The target is a Fic family protein from Bacteroidales.

Target sequence: MKLILAIGVVEMSVKEMLTALELKERKSFISLYLNPAINEGYVSMLYSDSPRHPHQKYLLTIKGLAVYNEFKEMEK

Starting minibinder sequence: SLSLSEKKEHSLKFVKKYLEKQGEEFVKRILLAVTGVKPDDPDAALDSYTDAQWNKLGDDVKEFEDVVKNQ

Backbone model:
Amino acid sequence: MKLILAIGVVEMSVKEMLTALELKERKSFISLYLNPAINEGYVSMLYSDSPRHPHQKYLLTIKGLAVYNEFKEMEK
Amino acid sequence: SLSLSEKKEHSLKFVKKYLEKQGEEFVKRILLAVTGVKPDDPDAALDSYTDAQWNKLGDDVKEFEDVVKNQ
């Protein structure tokens, strides 16, 4: 939920996501938030052909953007 | 299933709607999924779309709308 709002329409590194969410622990973030979001189809890698890309970024999928839109509509 | 012409018309309505509702960056992010790059100008990019790109966008728009409908 919070992760989708944090990413929005931007491509983010893990560090950028940690900063946006005010989190410190990289490993727990990946296991508890990032990987579940990828597995559920809300987030994908920018460089999907290179999962260990040194400049990897993450972005919302079409499904993730639809959920993001719903949250933005609720703020009105 | 919708014809390509119907997908194009629907997708153009979608783009116009979400340019107003969410802004240009949101729409560019949608279009990134079709071509692999964010366009500088959504309208100019759409003018150059091939049939395959229109078909892909139409499918993505349907996916988006199905998710919204189920919220």

All structures and binding effects described here are computed predictions, not laboratory measurements.

## Design 1: positions 16 and 32

The binder receives two edits, lysine 16 to glutamate and leucine 32 to lysine. Lys16 has no lasting target contact, while Leu32, on helix 2, grazes target Glu11 and Leu59.

Predicted binding is stronger, and this design becomes the template, the best so far and the base for further edits. Lys32 forms a salt bridge with Glu11, replacing one from binder Lys38, and rests against Leu59. Binder Ala33 also reaches target Ile62. Lysine's hydrocarbon stem and charged tip plausibly suit this mixed patch, although Glu16 may contribute without contact.

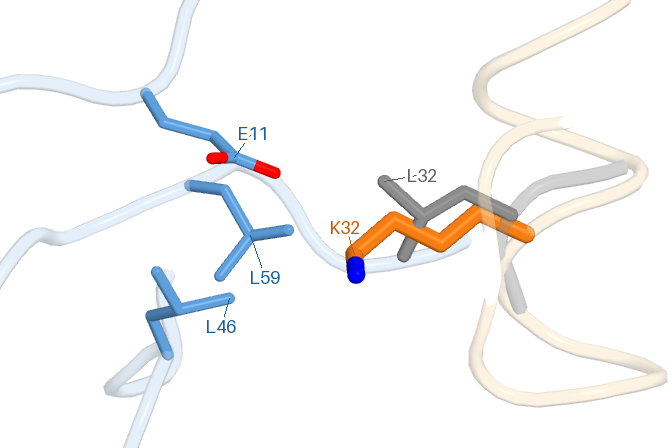
Leucine 32 to lysine, with the old side chain gray, the new one orange, and target Glu11, Leu46 and Leu59 blue. The close-ups each come from a single predicted structure, whose polar contacts are dashed; the text follows the consensus of the predictions, so the two can differ.

## Design 2: positions 60 and 64

On helix 4, the edits are aspartate 60 to glutamate and phenylalanine 64 to arginine. Both original residues touch target Ile62, and Phe64 also covers Leu65, Ala66 and Asn69.

The calculation strongly disfavors the pair and yields no reliable bound arrangement. Burying arginine's charge against a largely nonpolar surface is a likely cause, but neither edit is tested alone.

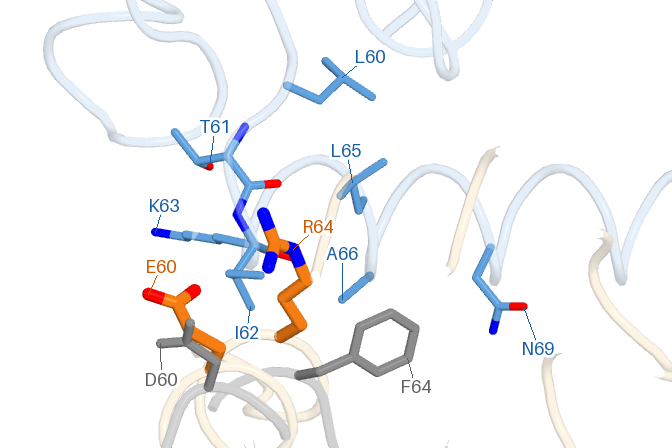
Phenylalanine 64 to arginine and aspartate 60 to glutamate, overlaid on the template's pose near target Ile62, Leu65, Ala66 and Asn69.

## Design 3: position 52

Changing alanine 52 to serine alters a helix 4 residue outside the interface. Predicted affinity is about the same, and the template stays. Ser52 makes no steady target contact either, which probably explains the indifference.

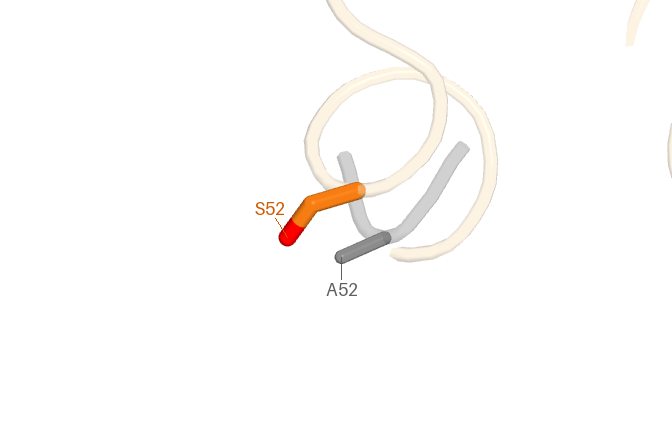
Alanine 52 to serine, with no target residue close enough to draw.

## Design 4: positions 30 and 64

This design changes isoleucine 30 to threonine and phenylalanine 64 to leucine. Both original side chains lie against target Ile62 and Leu65, with Phe64 extending to Ala66 and Asn69.

Predicted binding is far weaker, and the binder cannot be placed with confidence. Shrinking both side chains while making one polar may hollow out their shared hydrophobic contact.

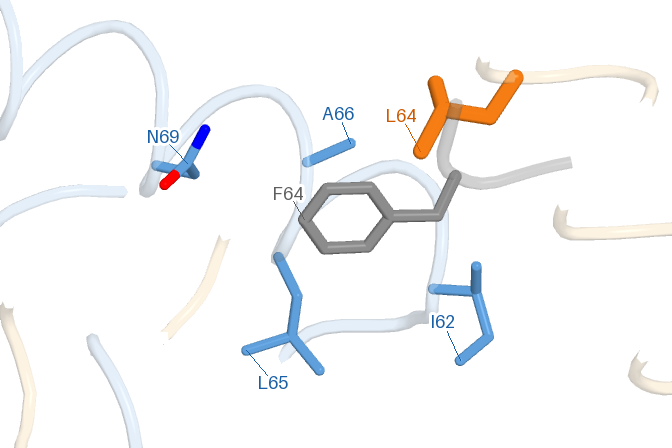
Phenylalanine 64 to leucine, overlaid on the template's pose beside target Ile62, Leu65, Ala66 and Asn69.

## Design 5: positions 30 and 68

Here the edits are isoleucine 30 to leucine and valine 68 to lysine. Ile30 meets target Ile62 and Leu65, and Val68 meets target Ala66 and Glu70.

Predicted affinity is lower. Lys68 keeps Glu70 and pairs with target Glu73, but Leu30 only brushes its partners, and binder Ala33 loses Ile62. The added salt bridge apparently fails to offset the looser packing.

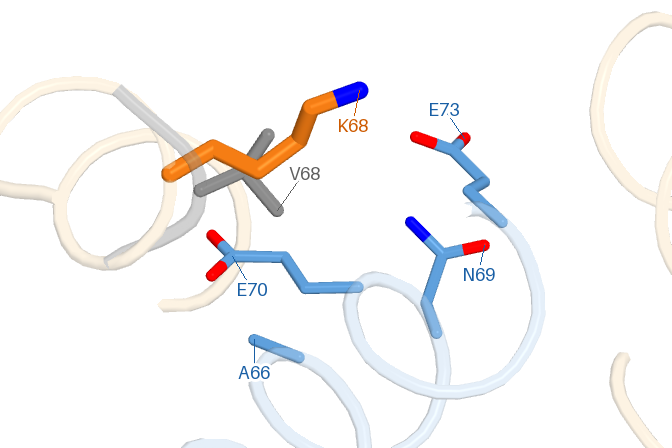
Valine 68 to lysine beside target Ala66, Asn69, Glu70 and Glu73.

## Design 6: positions 18 and 63

Tyrosine 18 to glutamine is combined with glutamate 63 to isoleucine. Tyr18 skims target Asn69, while Glu63 rests on target Ile62.

The combination is strongly disfavored by the calculation. Both new residues keep these contacts, yet binder Phe26 loses Asn69 and binder Ile30 loses target Leu65. The damage may therefore be indirect.

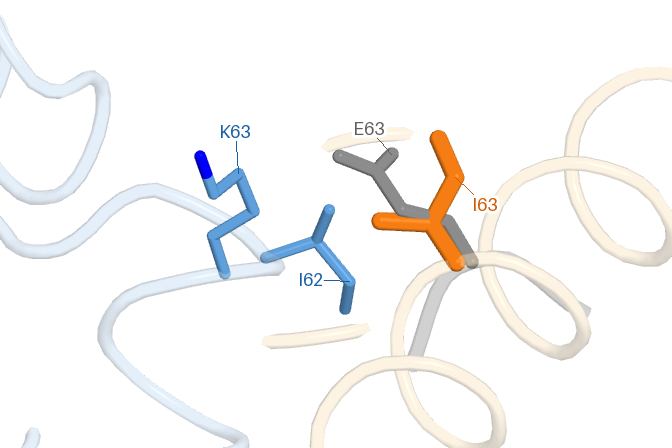
Glutamate 63 to isoleucine near target Ile62 and Lys63.

## Design 7: position 29

The single edit is arginine 29 to glutamine, on helix 2. Arg29 touches target Val9 and Leu59 and hydrogen-bonds to the backbone of target Leu60.

Predicted affinity is higher, and Gln29 enters the template. It lies against target Val9 and Leu65 and hydrogen-bonds to Glu11. Binder Glu25 gains contact with Val9, and binder Lys38 hydrogen-bonds to that residue's backbone. The shorter, neutral side chain may let this region settle closer.

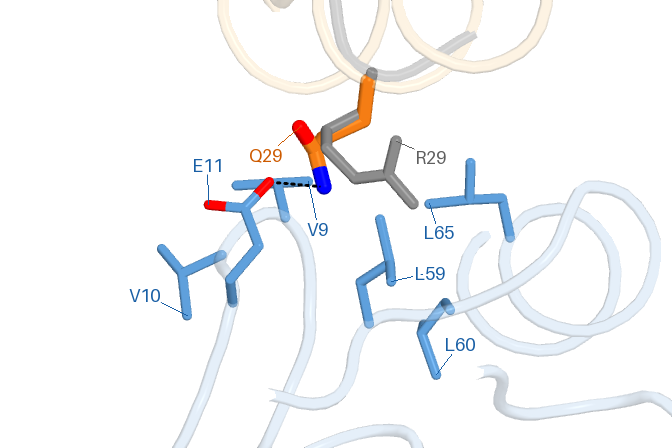
Arginine 29 to glutamine among target Val9, Glu11, Leu59, Leu60 and Leu65.

## Design 8: position 12

On helix 1, leucine 12 to arginine replaces a residue with no regular target partner. Predicted binding is essentially unchanged, and the edit is dropped. Arg12 finds no partner either, and binder Lys38 loses its hydrogen bond to target Val9 at little apparent cost.

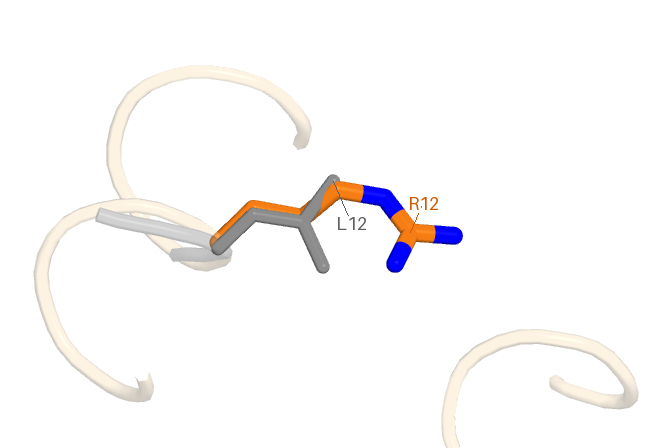
Leucine 12 to arginine, with no target residue nearby.

## Design 9: positions 21 and 33

The edits are lysine 21 to leucine and alanine 33 to leucine. Lys21 forms a salt bridge with target Glu73, and Ala33 touches target Ile62.

The calculation favors this design, so both edits join the template. Leu21 gives up the salt bridge, but its backbone hydrogen-bonds to target Lys76, while binder Glu25 eases off target Val9. Leu33 spans target Thr61 and Ile62. Broader nonpolar coverage could explain the gain, though the two edits cannot be separated.

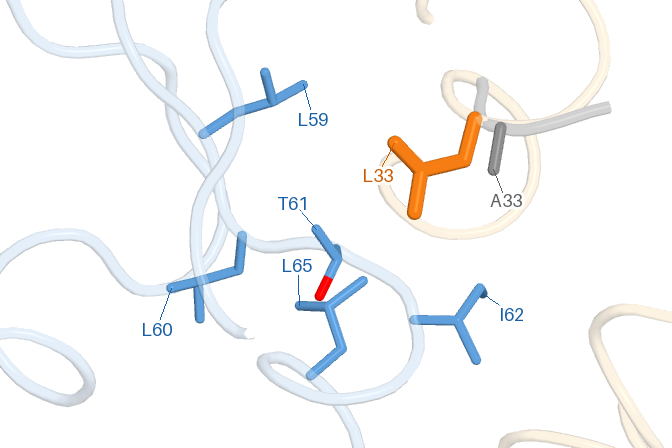
Alanine 33 to leucine near target Leu59, Thr61, Ile62 and Leu65.

## Design 10: position 64

Phenylalanine 64 to isoleucine replaces the ring covering target Ile62, Leu65, Ala66 and Asn69. Predicted binding is weaker. Ile64 retains only Ile62 and Ala66, binder Ile30 loses Ile62 and Leu65, and binder Lys32 leaves target Leu59. Hydrophobicity alone seems insufficient here, probably because the ring's reach also matters.

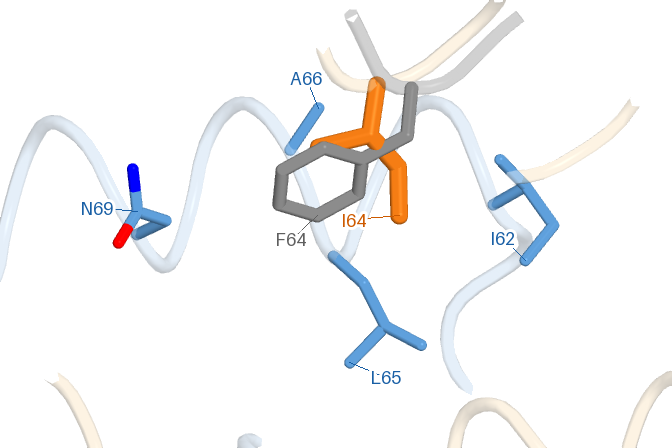
Phenylalanine 64 to isoleucine facing target Ile62, Leu65, Ala66 and Asn69.

## Design 11: positions 26 and 32

Helix 2 receives phenylalanine 26 to glutamine and lysine 32 to arginine. Phe26 nestles among target Val9, Leu65, Tyr68 and Asn69, while Lys32 engages target Glu11 and Leu59.

Predicted affinity is far lower, and no dependable complex emerges. Since arginine preserves the positive charge, exchanging the aromatic ring for a polar amide is the likelier cause, though unproven.

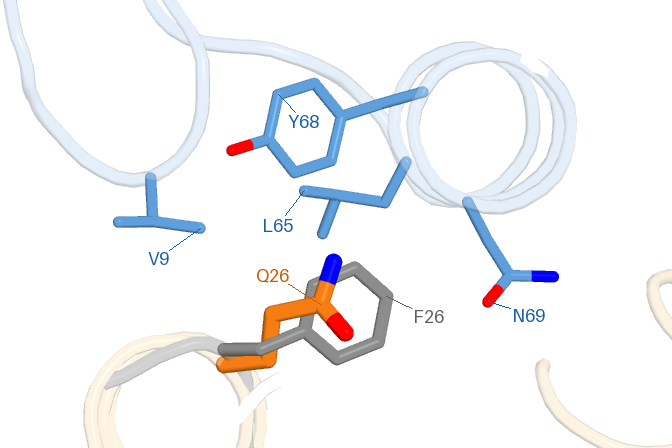
Phenylalanine 26 to glutamine, overlaid on the template's pose among target Val9, Leu65, Tyr68 and Asn69.

## Design 12: position 63

Glutamate 63 to isoleucine now appears alone, at a residue touching target Ile62. The calculation shows no clear preference, so Glu63 stays. Ile63 keeps the contact, although binder Ile30 loses target Leu65. This tolerance points toward the Tyr18 edit as the problem in design 6, bearing in mind that the template has since changed.

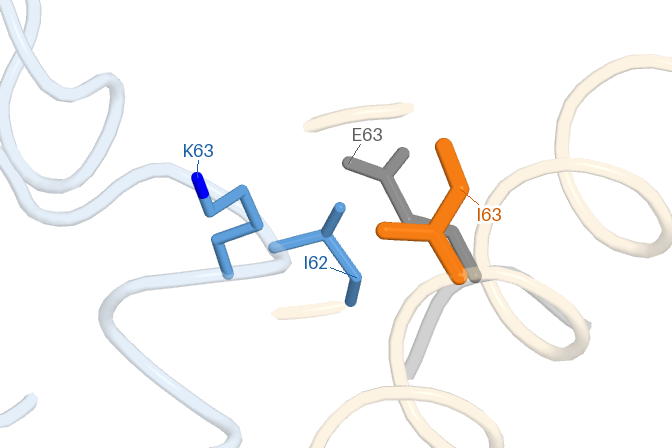
Glutamate 63 to isoleucine beside target Ile62 and Lys63.

## Design 13: positions 21 and 22

Leucine 21 to proline accompanies glutamine 22 to lysine. The Leu21 backbone hydrogen-bonds to target Lys76, and Gln22 to target Asn69.

Predicted binding is much weaker. Both hydrogen bonds disappear, although Lys22 touches Asn69 and forms a salt bridge with target Glu73. Pro21 has no steady target contact and, lacking a backbone amide hydrogen, may also distort helix 1.

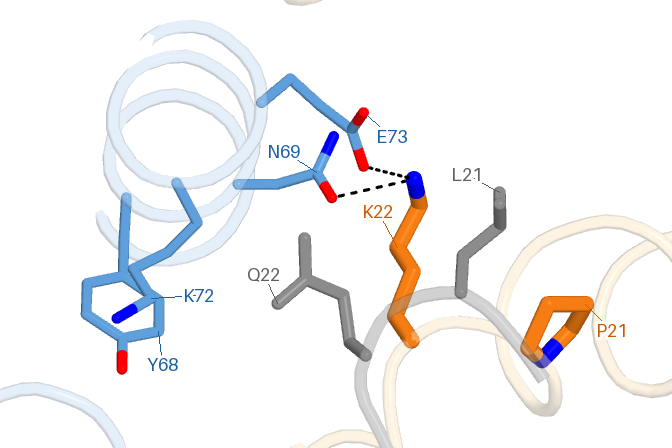
Glutamine 22 to lysine and leucine 21 to proline near target Tyr68, Asn69, Lys72 and Glu73.

## Design 14: positions 25 and 69

The binder edits are glutamate 25 to aspartate and lysine 69 to arginine. Glu25 grazes target Val9, and Lys69 has no persistent contact.

Predicted affinity hardly moves, and neither edit is kept. The new residues behave like the old, though binder Ile30 loses target Leu65. Peripheral edits that preserve charge presumably disturb little.

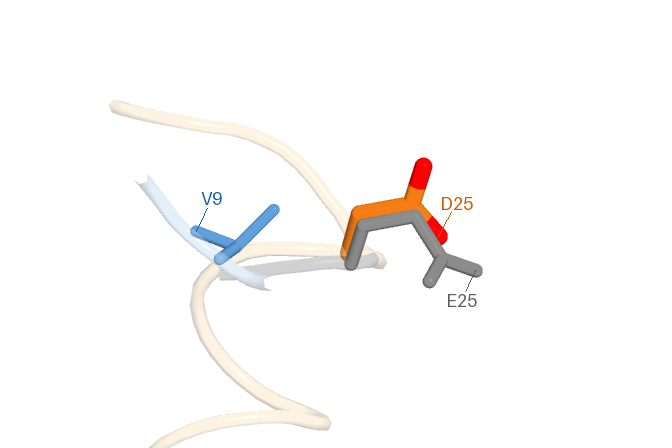
Glutamate 25 to aspartate beside target Val9.

## Design 15: positions 30 and 63

Isoleucine 30 to valine is paired with glutamate 63 to isoleucine. Both original residues touch target Ile62, and Ile30 also reaches Leu65.

With predicted binding about level, the template stands. Both replacements hold Ile62, but Val30 misses Leu65. Valine may suffice because, like isoleucine, it is both nonpolar and branched next to the backbone.

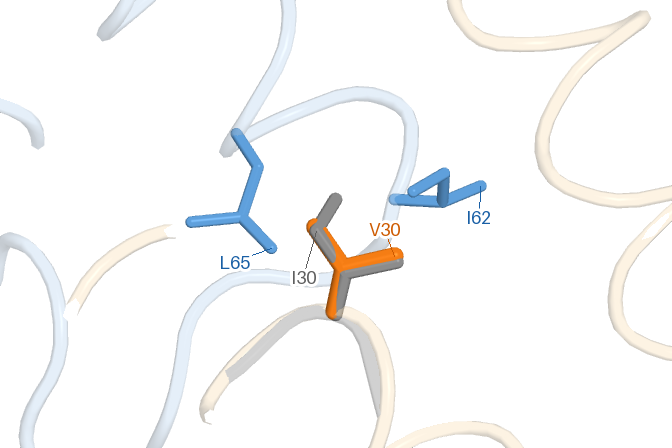
Isoleucine 30 to valine facing target Ile62 and Leu65.

## Design 16: positions 33 and 63

This design changes leucine 33 to isoleucine and glutamate 63 to valine. Leu33 covers target Thr61 and Ile62, and Glu63 touches Ile62.

Predicted affinity is similar, so the template is retained. The replacements preserve those contacts, suggesting some freedom of shape, although binder Ile30 loses target Leu65 and binder Lys32 loses target Leu59.

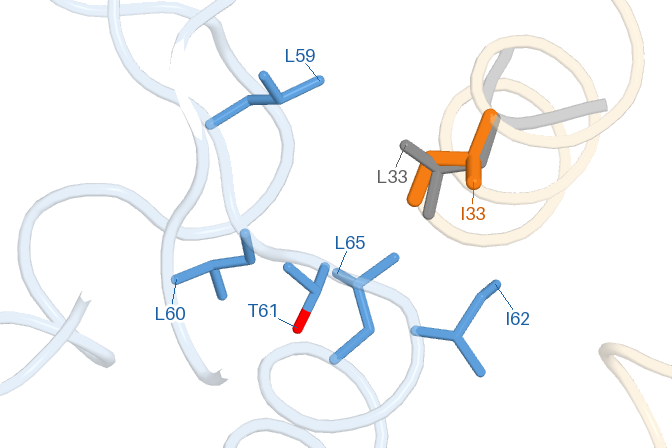
Leucine 33 to isoleucine near target Leu59, Thr61, Ile62 and Leu65.

## Design 17: position 29

Glutamine 29 to arginine restores the starting residue. Gln29 touches target Val9 and Leu65 and hydrogen-bonds to Glu11.

The reversal is disfavored by the calculation. Arg29 keeps Val9 and Leu65 and regains target Leu59 and the Leu60 backbone, but lacks the Glu11 bond. Binder Ile30, Leu33 and Lys38 lose target Leu65, Thr61 and Val9, respectively. Arginine's bulk probably compromises the fit of its neighbors.

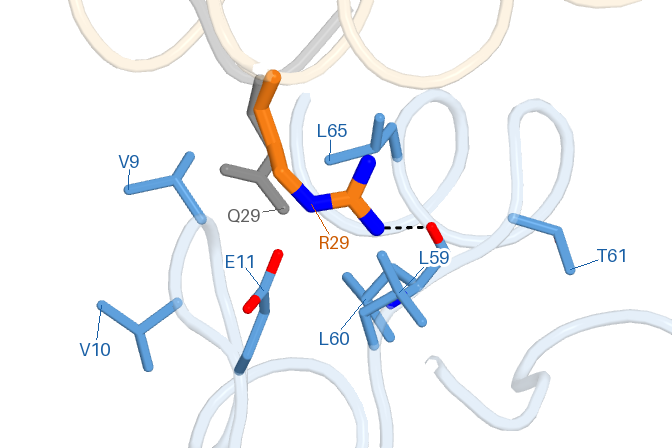
Glutamine 29 to arginine among target Val9, Glu11, Leu59, Leu60, Thr61 and Leu65.

## What the target wants

Design 9 is the best overall, carrying Glu16, Leu21, Gln29, Lys32 and Leu33. Its predicted binding is far stronger than the starting binder's, and its interface is modelled with confidence.

Final sequence: SLSLSEKKEHSLKFVEKYLELQGEEFVKQILKLVTGVKPDDPDAALDSYTDAQWNKLGDDVKEFEDVVKNQ

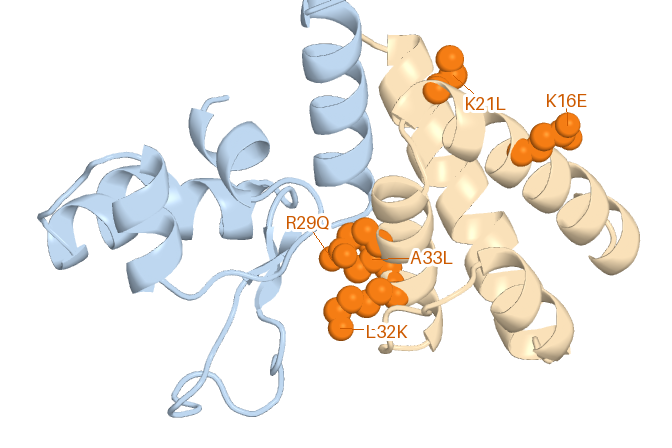
The final complex, with the target pale blue, the binder pale orange and side chains that differ from the start as orange spheres.

The predictions favor a hydrophobic center over target Ile62 and Leu65, built from binder Phe26 and Phe64, isoleucine or valine at 30, and leucine or isoleucine at 33. Around it, they favor polar partners, with binder Gln29 and Lys32 facing target Glu11 and binder Gln22 facing target Asn69. Binder Val67 and Val68 extend the packing along the target helix, while position 63 accepts glutamate, isoleucine or valine.

In the binder, the calculation disfavors arginine at 29 and isoleucine at 64. Paired edits also caution against losing the rings at 18 and 26, placing proline at 21 or charge at 64, and trading existing packing or hydrogen bonds for a salt bridge to target Glu73.